The starting design is an 87-residue minibinder that rests its first helix, its β-sheet and several loops against the target, a flavin reductase like domain-containing protein.

Target: MNLLTPIDGETDLRRVFSRFPTGVTALCAMDQDAPVGMTASAFVAISITPPLVSVCIKHGSATWRQLRSFGRIGISFLGASHAATARQLAQKGGDRFQGLGYETTPDGAVFLTDAGAWLDCSVEQEIAAGDHDIILFRLHRATTAEEIMPLVFHSSVFHTLTPIG

Starting design: SAARLRAVEDLLDDIEDALEAADPFADGMAVVDPDNMTIDVFGNDGTLTVRRNPNGTYTITIDADIDDDTRARIEDRVAAALEKFDQ

Folding the sequences together gives this model.
């Protein structure tokens, strides 16, 4: 075990956090006739009873400021085919959803096709935590596509999975 | 190539530091594509791409709603990080 270093400015926390692999999610909803969406890697399943999940979102996100106003938000667990989609959802110019497959619900949730799971959510609580908010979502409906391999983010590279054995 | 991986990680840290104050890059992911020799950083409302040209120079592309002074500062800091990386 290597020598631990104090956090006090000497340790690059982004490098430390990158050692922990994450999935990638897309949070999407309809704004009138147009979809709005963002990616997030800080997703955590929280509770079964009641059904709760969370996403951590840094302060100052303009897209979250827009999304948080809607009654329903669709969370899609991105699949291995979505590496370019994750980048596209961050574009400033053009239509972020151009050429993307998605479906909408009557309540305004938006779900990307070819994802591994789809969670129809509403915001339950926003909890301040340093430079982020923990957004607690109430889960209303969900389904999975178990054949879809996940998009995995680790060490600044997108991966998918290979079973160990 | 543990040394090369460390140098890439240092470069990514420098690039992410350059972007820290810019709102469009909040919660950004820095992704290396070694096959295409590019680095993509994408946040909520902006992207930055670094591409290594055949002649050894770099092209930095920023697609974000930021003012000219902020754009110039980011470009200067990313260029400095790339210069350090090439040492």
């Amino acid at each position: 075990m290597n020598l631990l270093t104090p956090i006090d400015g000497e340790t690059d926390l982004r490098r430390v956090f990158s050692r922990f692999p994450t999935g990638v999610t897309a949070l999407c909803a309809m704004d009138q006739d147009a979809p709005v969406g963002m990616t997030a890697s800080a997703f955590v399943a929280i509770s079964i009873t009641p059904p709760l999940v969370s996403v951590c979102i840094k302060h100052g996100s303009a897209t979250w400021r827009q999304l948080r106003s809607f009654g329903r938000i669709g969370i899609s667990f991105l699949g291995a085919s979505h590496a370019a989609t994750a980048r596209q959802l961050a574009q400033k110019g053009g239509d972020r959803f151009q050429g993307l497959g998605y479906e909408t619900t009557p309540d305004g949730a938006v779900f990307l096709t070819d994802a591994g799971a789809w969670l129809d959510c509403s915001v339950e609580q926003e909890i301040a935590a340093g430079d982020h908010d923990i957004i607690l979502f109430r889960l209303h409906r969900a389904t999975t596509a178990e054949e879809i391999m996940p998009l995995v983010f680790h060490s600044s590279v997108f991966h998918t999975l290979t079973p160990i054995g | 190539s543990a040394a090369r991986l460390r140098a890439v990680e240092d470069l990514l840290d420098d690039i992410e530091d350059a972007l820290e104050a810019a709102d469009p890059f909040a919660d950004g992911m820095a992704v290396v594509d070694p096959d295409n020799m590019t680095i993509d950083v994408f946040g909520n409302d902006g992207t930055l791409t670094v591409r290594r040209n055949p002649n050894g120079t770099y092209t930095i592309t920023i697609d974000a709603d930021i003012d000219d002074d902020t754009r110039a500062r980011i470009e200067d800091r990313v260029a400095a990080a790339l210069e350090k990386f090439d040492q």

Acidic side chains on binder helix 1 pair with target R14, R15 and R19. Strand 1 hydrogen-bonds to target S156, strand 2 lies against target A86, R87 and A90, and loops reach target K58, T63, K92 and R96. All structures and effects on binding here are computed, not measured. Each mutant is compared with its parent, the best design so far, and edits always name binder residues.

The R6D+N44Q+D45L mutant is predicted to bind far less tightly than the parent. In the parent, binder N44 hydrogen-bonds to target S61, D45 engages target T63 and R96, and R6 only grazes the target. The mutant cannot be placed reliably. Leucine cannot replace aspartate's polar bonds, which is one plausible cause.

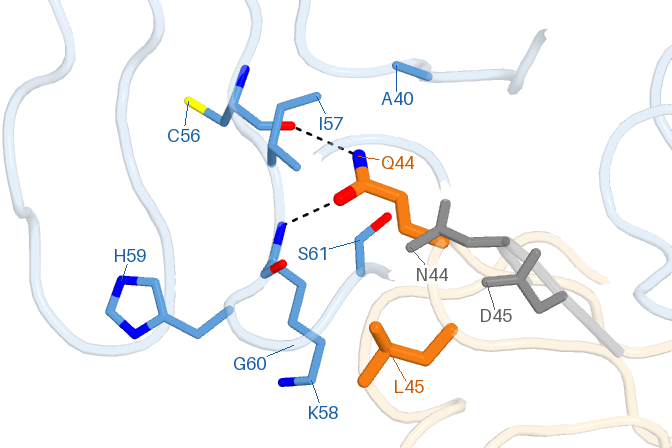
N44Q+D45L near target K58, G60 and S61, with old side chains gray, new ones orange and target residues blue. Dashes in these pictures mark polar contacts in a single prediction; some don't hold up in repeat predictions, and the text doesn't count them.

E9Y+D13W probably makes no real difference to the computed affinity. Salt bridges to target R19 and R15 give way to a tyrosine that hydrogen-bonds to the backbone of target S155 and a tryptophan lying against target R15. The exchange appears to balance out, and the parent stays.

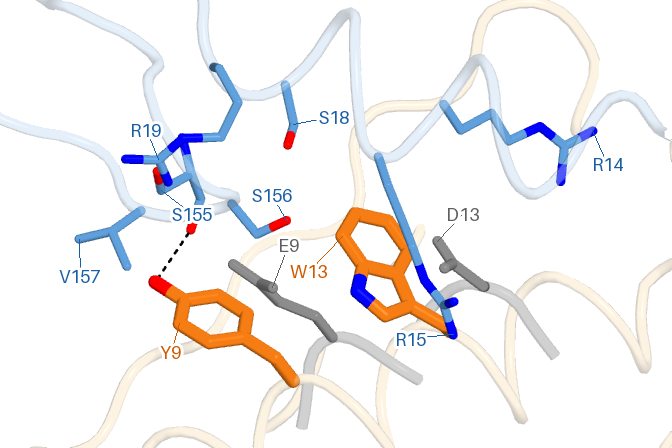
E9Y+D13W beside target R15, R19 and S155.

With E9T+L12F, the binder is predicted to grip the target worse. Threonine lacks the charge that pairs E9 with target R19, and phenylalanine adds bulk where L12 skims target S156. Either could matter, but the modelled complex is too uncertain to tell.

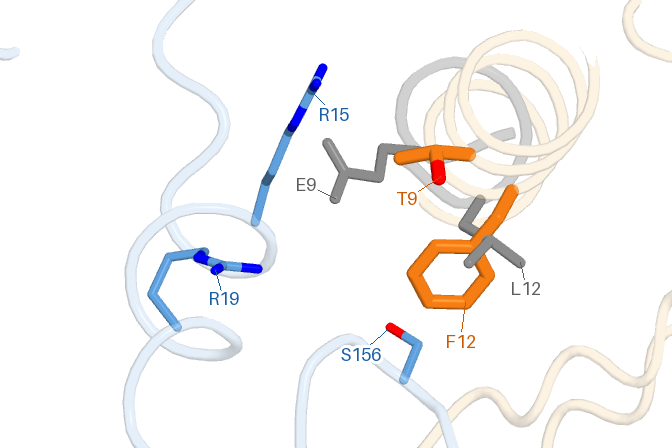
E9T+L12F with target R15, R19 and S156.

The E9L+E16Y mutant is expected to bind more tightly than the parent. Binder L9 gives up the salt bridge to target R19 and makes only glancing contact, while Y16 rests on target R14 as the glutamate does. Elsewhere, binder V32 settles against target S156, and binder D17 loses its bridge to target R14. An aromatic ring may suit arginine's flat guanidinium group, though neither edit is tested alone. Both carry forward.

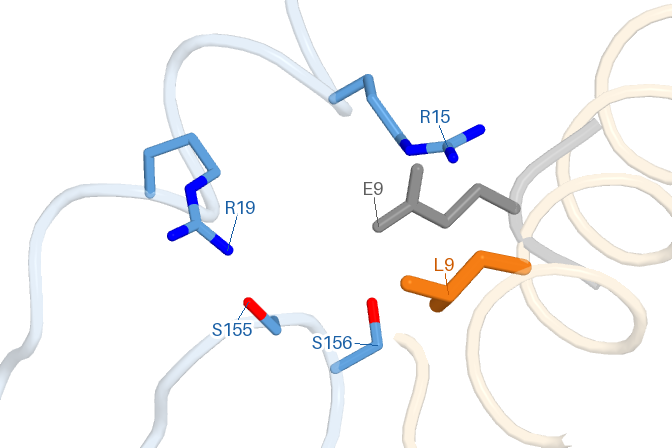
E9L near target R15, R19, S155 and S156.

A26D+A30R brings a large loss in predicted affinity. In this parent both alanines bond through their backbones, A26 to target R14 and A30 to target S156. No dependable complex emerges for the mutant, possibly because larger, charged side chains obstruct that close approach.

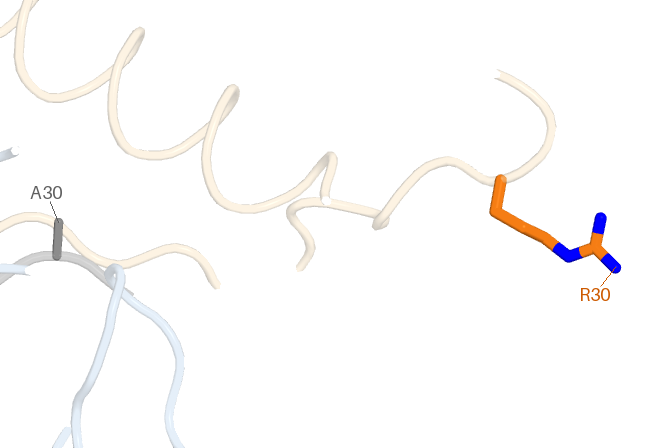
A30R, with the mutant laid onto the parent's pose and no target residue near enough to draw.

With V31S+D45T, the expected grip is far worse, and the binder's position becomes uncertain. Serine is a poor match for target F153 and F158, which V31 touches, and threonine cannot keep the salt bridge from D45 to target R96. Both losses may contribute.

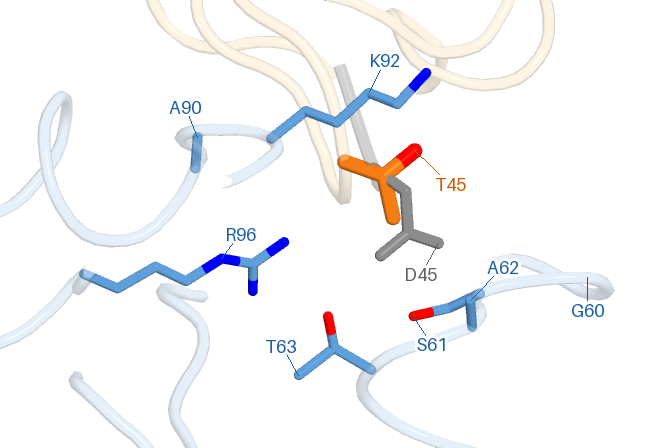
D45T among target S61, A62, T63 and R96.

The L5R+F42I+T47V mutant is predicted to hold the target more tightly than the parent. Binder F42 covers target R87 and A90, whereas I42 meets target A86, R87 and F158. Binder V47 keeps threonine's contact with target A90 and adds target R87 and Q91. The peripheral L5 becomes an arginine with no lasting contact. Branched hydrophobic side chains seem to fit this target helix, although the edits are not separated. This mutant becomes the parent.

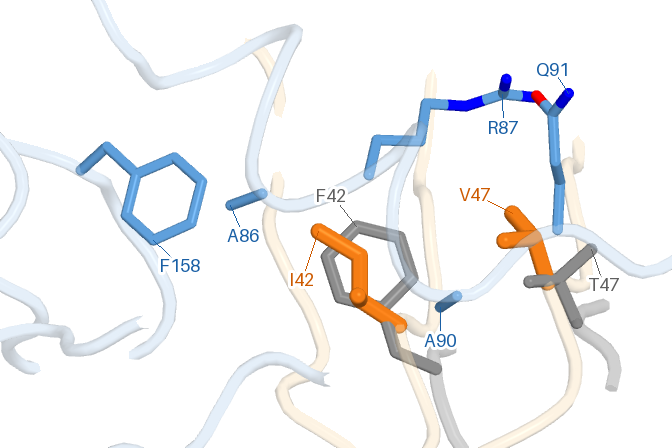
F42I+T47V against target A86, R87, A90, Q91 and F158.

The predicted result of Y16E+D27E is a large drop in affinity. Binder E16 still lies on target R14 and even forms a salt bridge. Binder E27, however, loses the hydrogen bonds that D27 makes to target H132 and the target K58 backbone. The charge at 27 is unchanged, so length may matter there, and removing the tyrosine may also cost something.

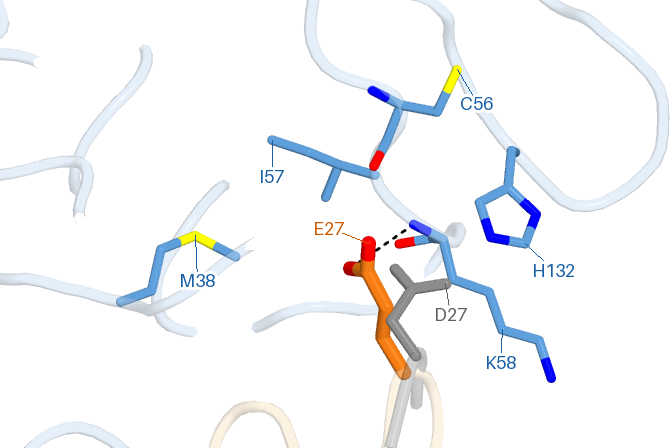
D27E beside target C56, I57, K58 and H132.

With A30E+V47S, the binder is predicted to hold on far worse, and it has no well-defined placement. Serine shrinks the nonpolar surface that V47 offers target R87, A90 and Q91. Glutamate adds bulk and charge where the binder backbone bonds to target S156. Either could be responsible.

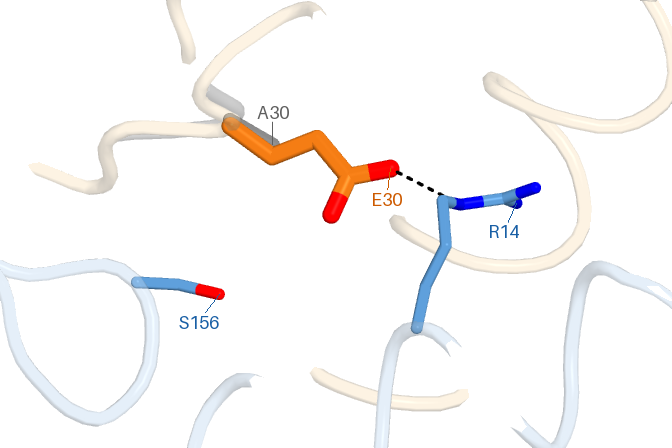
A30E near target R14 and S156.

The A26G+R71A mutant is predicted to bind more tightly than the parent. Binder G26 only brushes target K58, which the alanine sits against, and position 71 has no persistent target contact before or after. These local contacts do not explain the gain. Farther away, binder D40 now leans on target R87, D45 adds a hydrogen bond to target S61, and binder R6 no longer sits close to the like-charged target R15. Both edits are kept.

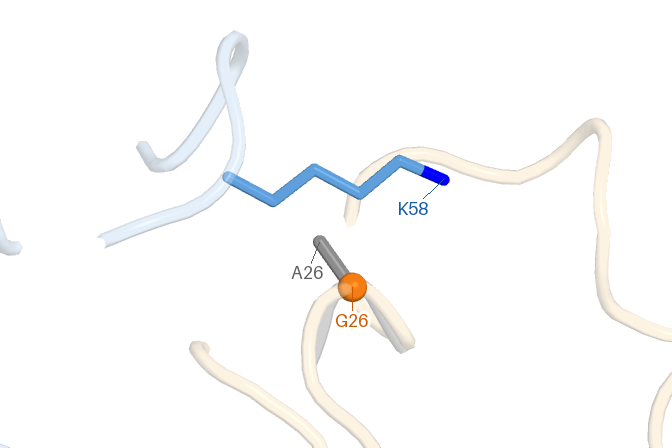
A26G next to target K58.

Y16D+D45W is expected to cost a great deal of affinity. In the parent, Y16 lies on target R14, while D45 hydrogen-bonds to target S61, A62 and T63 and pairs with target R96. The mutant yields no trustworthy structure, but a bulky, neutral tryptophan is unlikely to sustain that network.

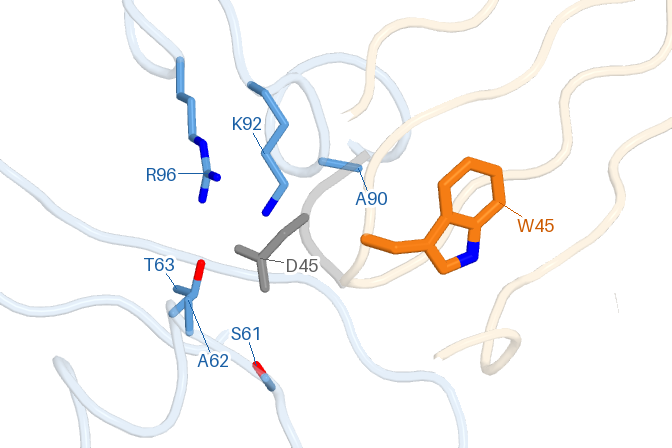
D45W among target S61, A62, T63 and R96.

With Y16K+V32L+V47W, the modelled grip is far weaker, and how the binder sits is unclear. Lysine brings a positive charge toward target R14, leucine enlarges a residue whose backbone pairs with target S156, and tryptophan may crowd the valine's site at target A90. Their effects cannot be told apart.

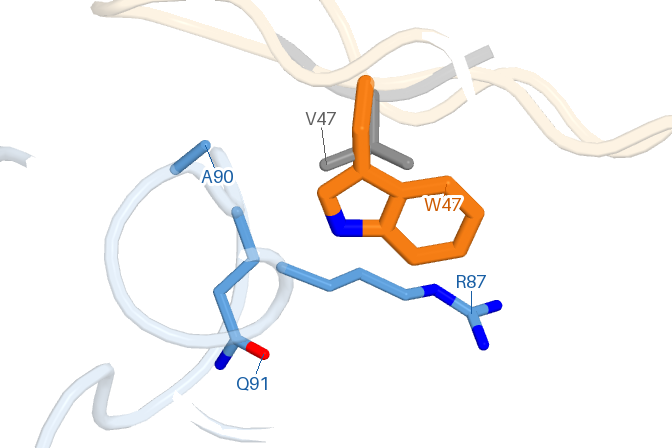
V47W with target R87, A90 and Q91.

The L12T+A64W mutant is expected to bind far less tightly than the parent. Before and after, position 12 only grazes target S156 and position 64 only grazes target K92. Binder D23 loses contact with target G60, and D27 loses its bond to the target K58 backbone, but other contacts appear. The size of the drop is left unexplained.

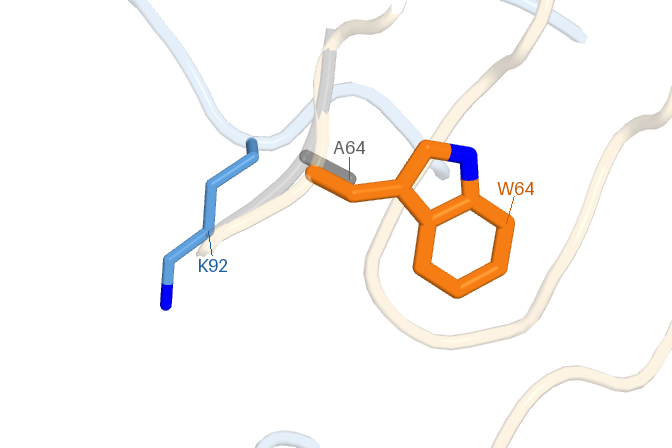
A64W beside target K92.

For L9I+D10N, the computed outcome is a loss in affinity. Isoleucine makes fuller contact with target R15 than leucine does, but asparagine gives up the salt bridge from D10 to the same arginine. The lost charge pair may outweigh the added packing.

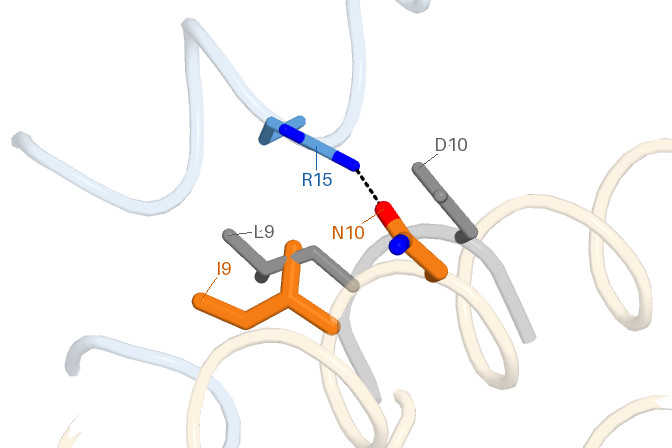
L9I+D10N around target R15.

With D10G+I42T+A64Q, the binder is expected to grip far worse, and no convincing complex forms in the prediction. Glycine removes the bridge to target R15 and may loosen the helix, while threonine puts a hydroxyl where I42 meets target A86 and F158. These seem likelier causes than replacing A64, which scarcely reaches target K92.

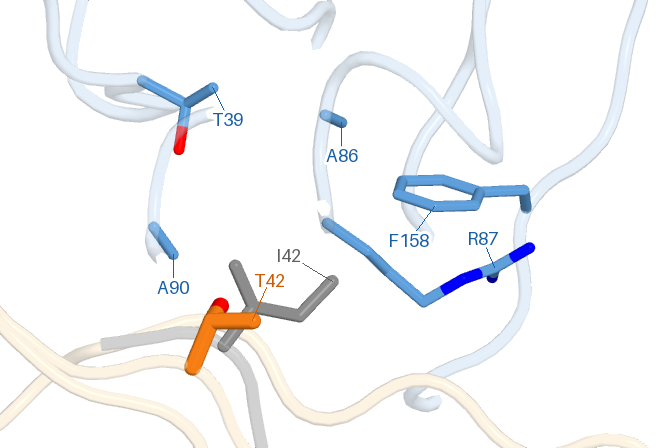
I42T near target A86, R87, A90 and F158.

The V32Q+I42V mutant is predicted to bind less tightly than the parent. Binder Q32 retains the backbone hydrogen bond with target S156. Binder V42, one carbon smaller than isoleucine, keeps target R87 but no longer reaches target A86 or F158, which suggests that it underfills the site.

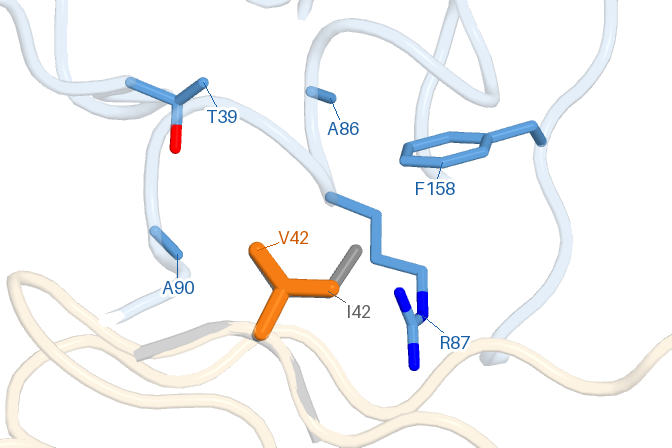
I42V near target A86, R87, A90 and F158.

The best design overall carries L5R+E9L+E16Y+A26G+F42I+T47V+R71A. Its interface is confidently modelled, and it is predicted to bind far better than the starting design.

Final design: SAARRRAVLDLLDDIYDALEAADPFGDGMAVVDPDNMTIDVIGNDGVLTVRRNPNGTYTITIDADIDDDTAARIEDRVAAALEKFDQ

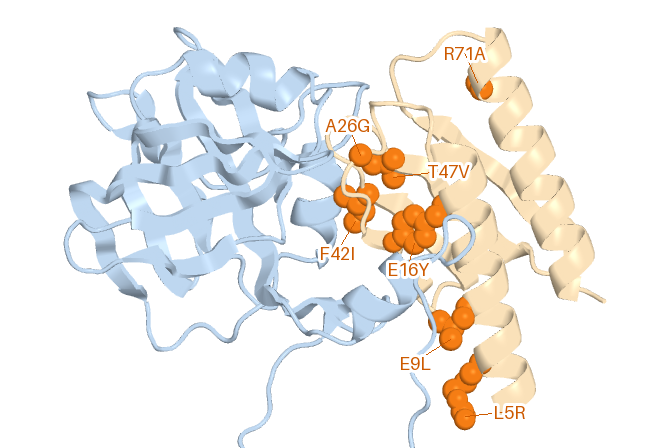
The whole final complex, with the target pale blue, the binder pale orange and side chains that differ from the start as orange spheres.

The predictions favor a hydrophobic sheet face surrounded by well-placed acids, although every mutant combines edits, so preferences at single positions are inferred. Binder M29 and V31 cover target F153 and F158, while the branched I42 and V47 fit the target stretch from A86 to Q91. Aspartate is favored at binder 45 for target S61, A62, T63 and R96, at 27 for target K58 and H132, and at 10 for target R15. Binder D40 pairs with target R87, and tyrosine is preferred at 16, against target R14. Backbone hydrogen bonds tie binder A30 and V32 to target S156, and binder G46 to target A90.

The predictions disfavor designs that replace D45, lengthen D27, neutralize D10 or put long, charged residues at 30. They also go against small polar side chains at binder 31, 42 and 47, a smaller residue than isoleucine at 42, and a very bulky one at 47. Not every salt bridge needs keeping, since the one to target R19 is absent from the best design.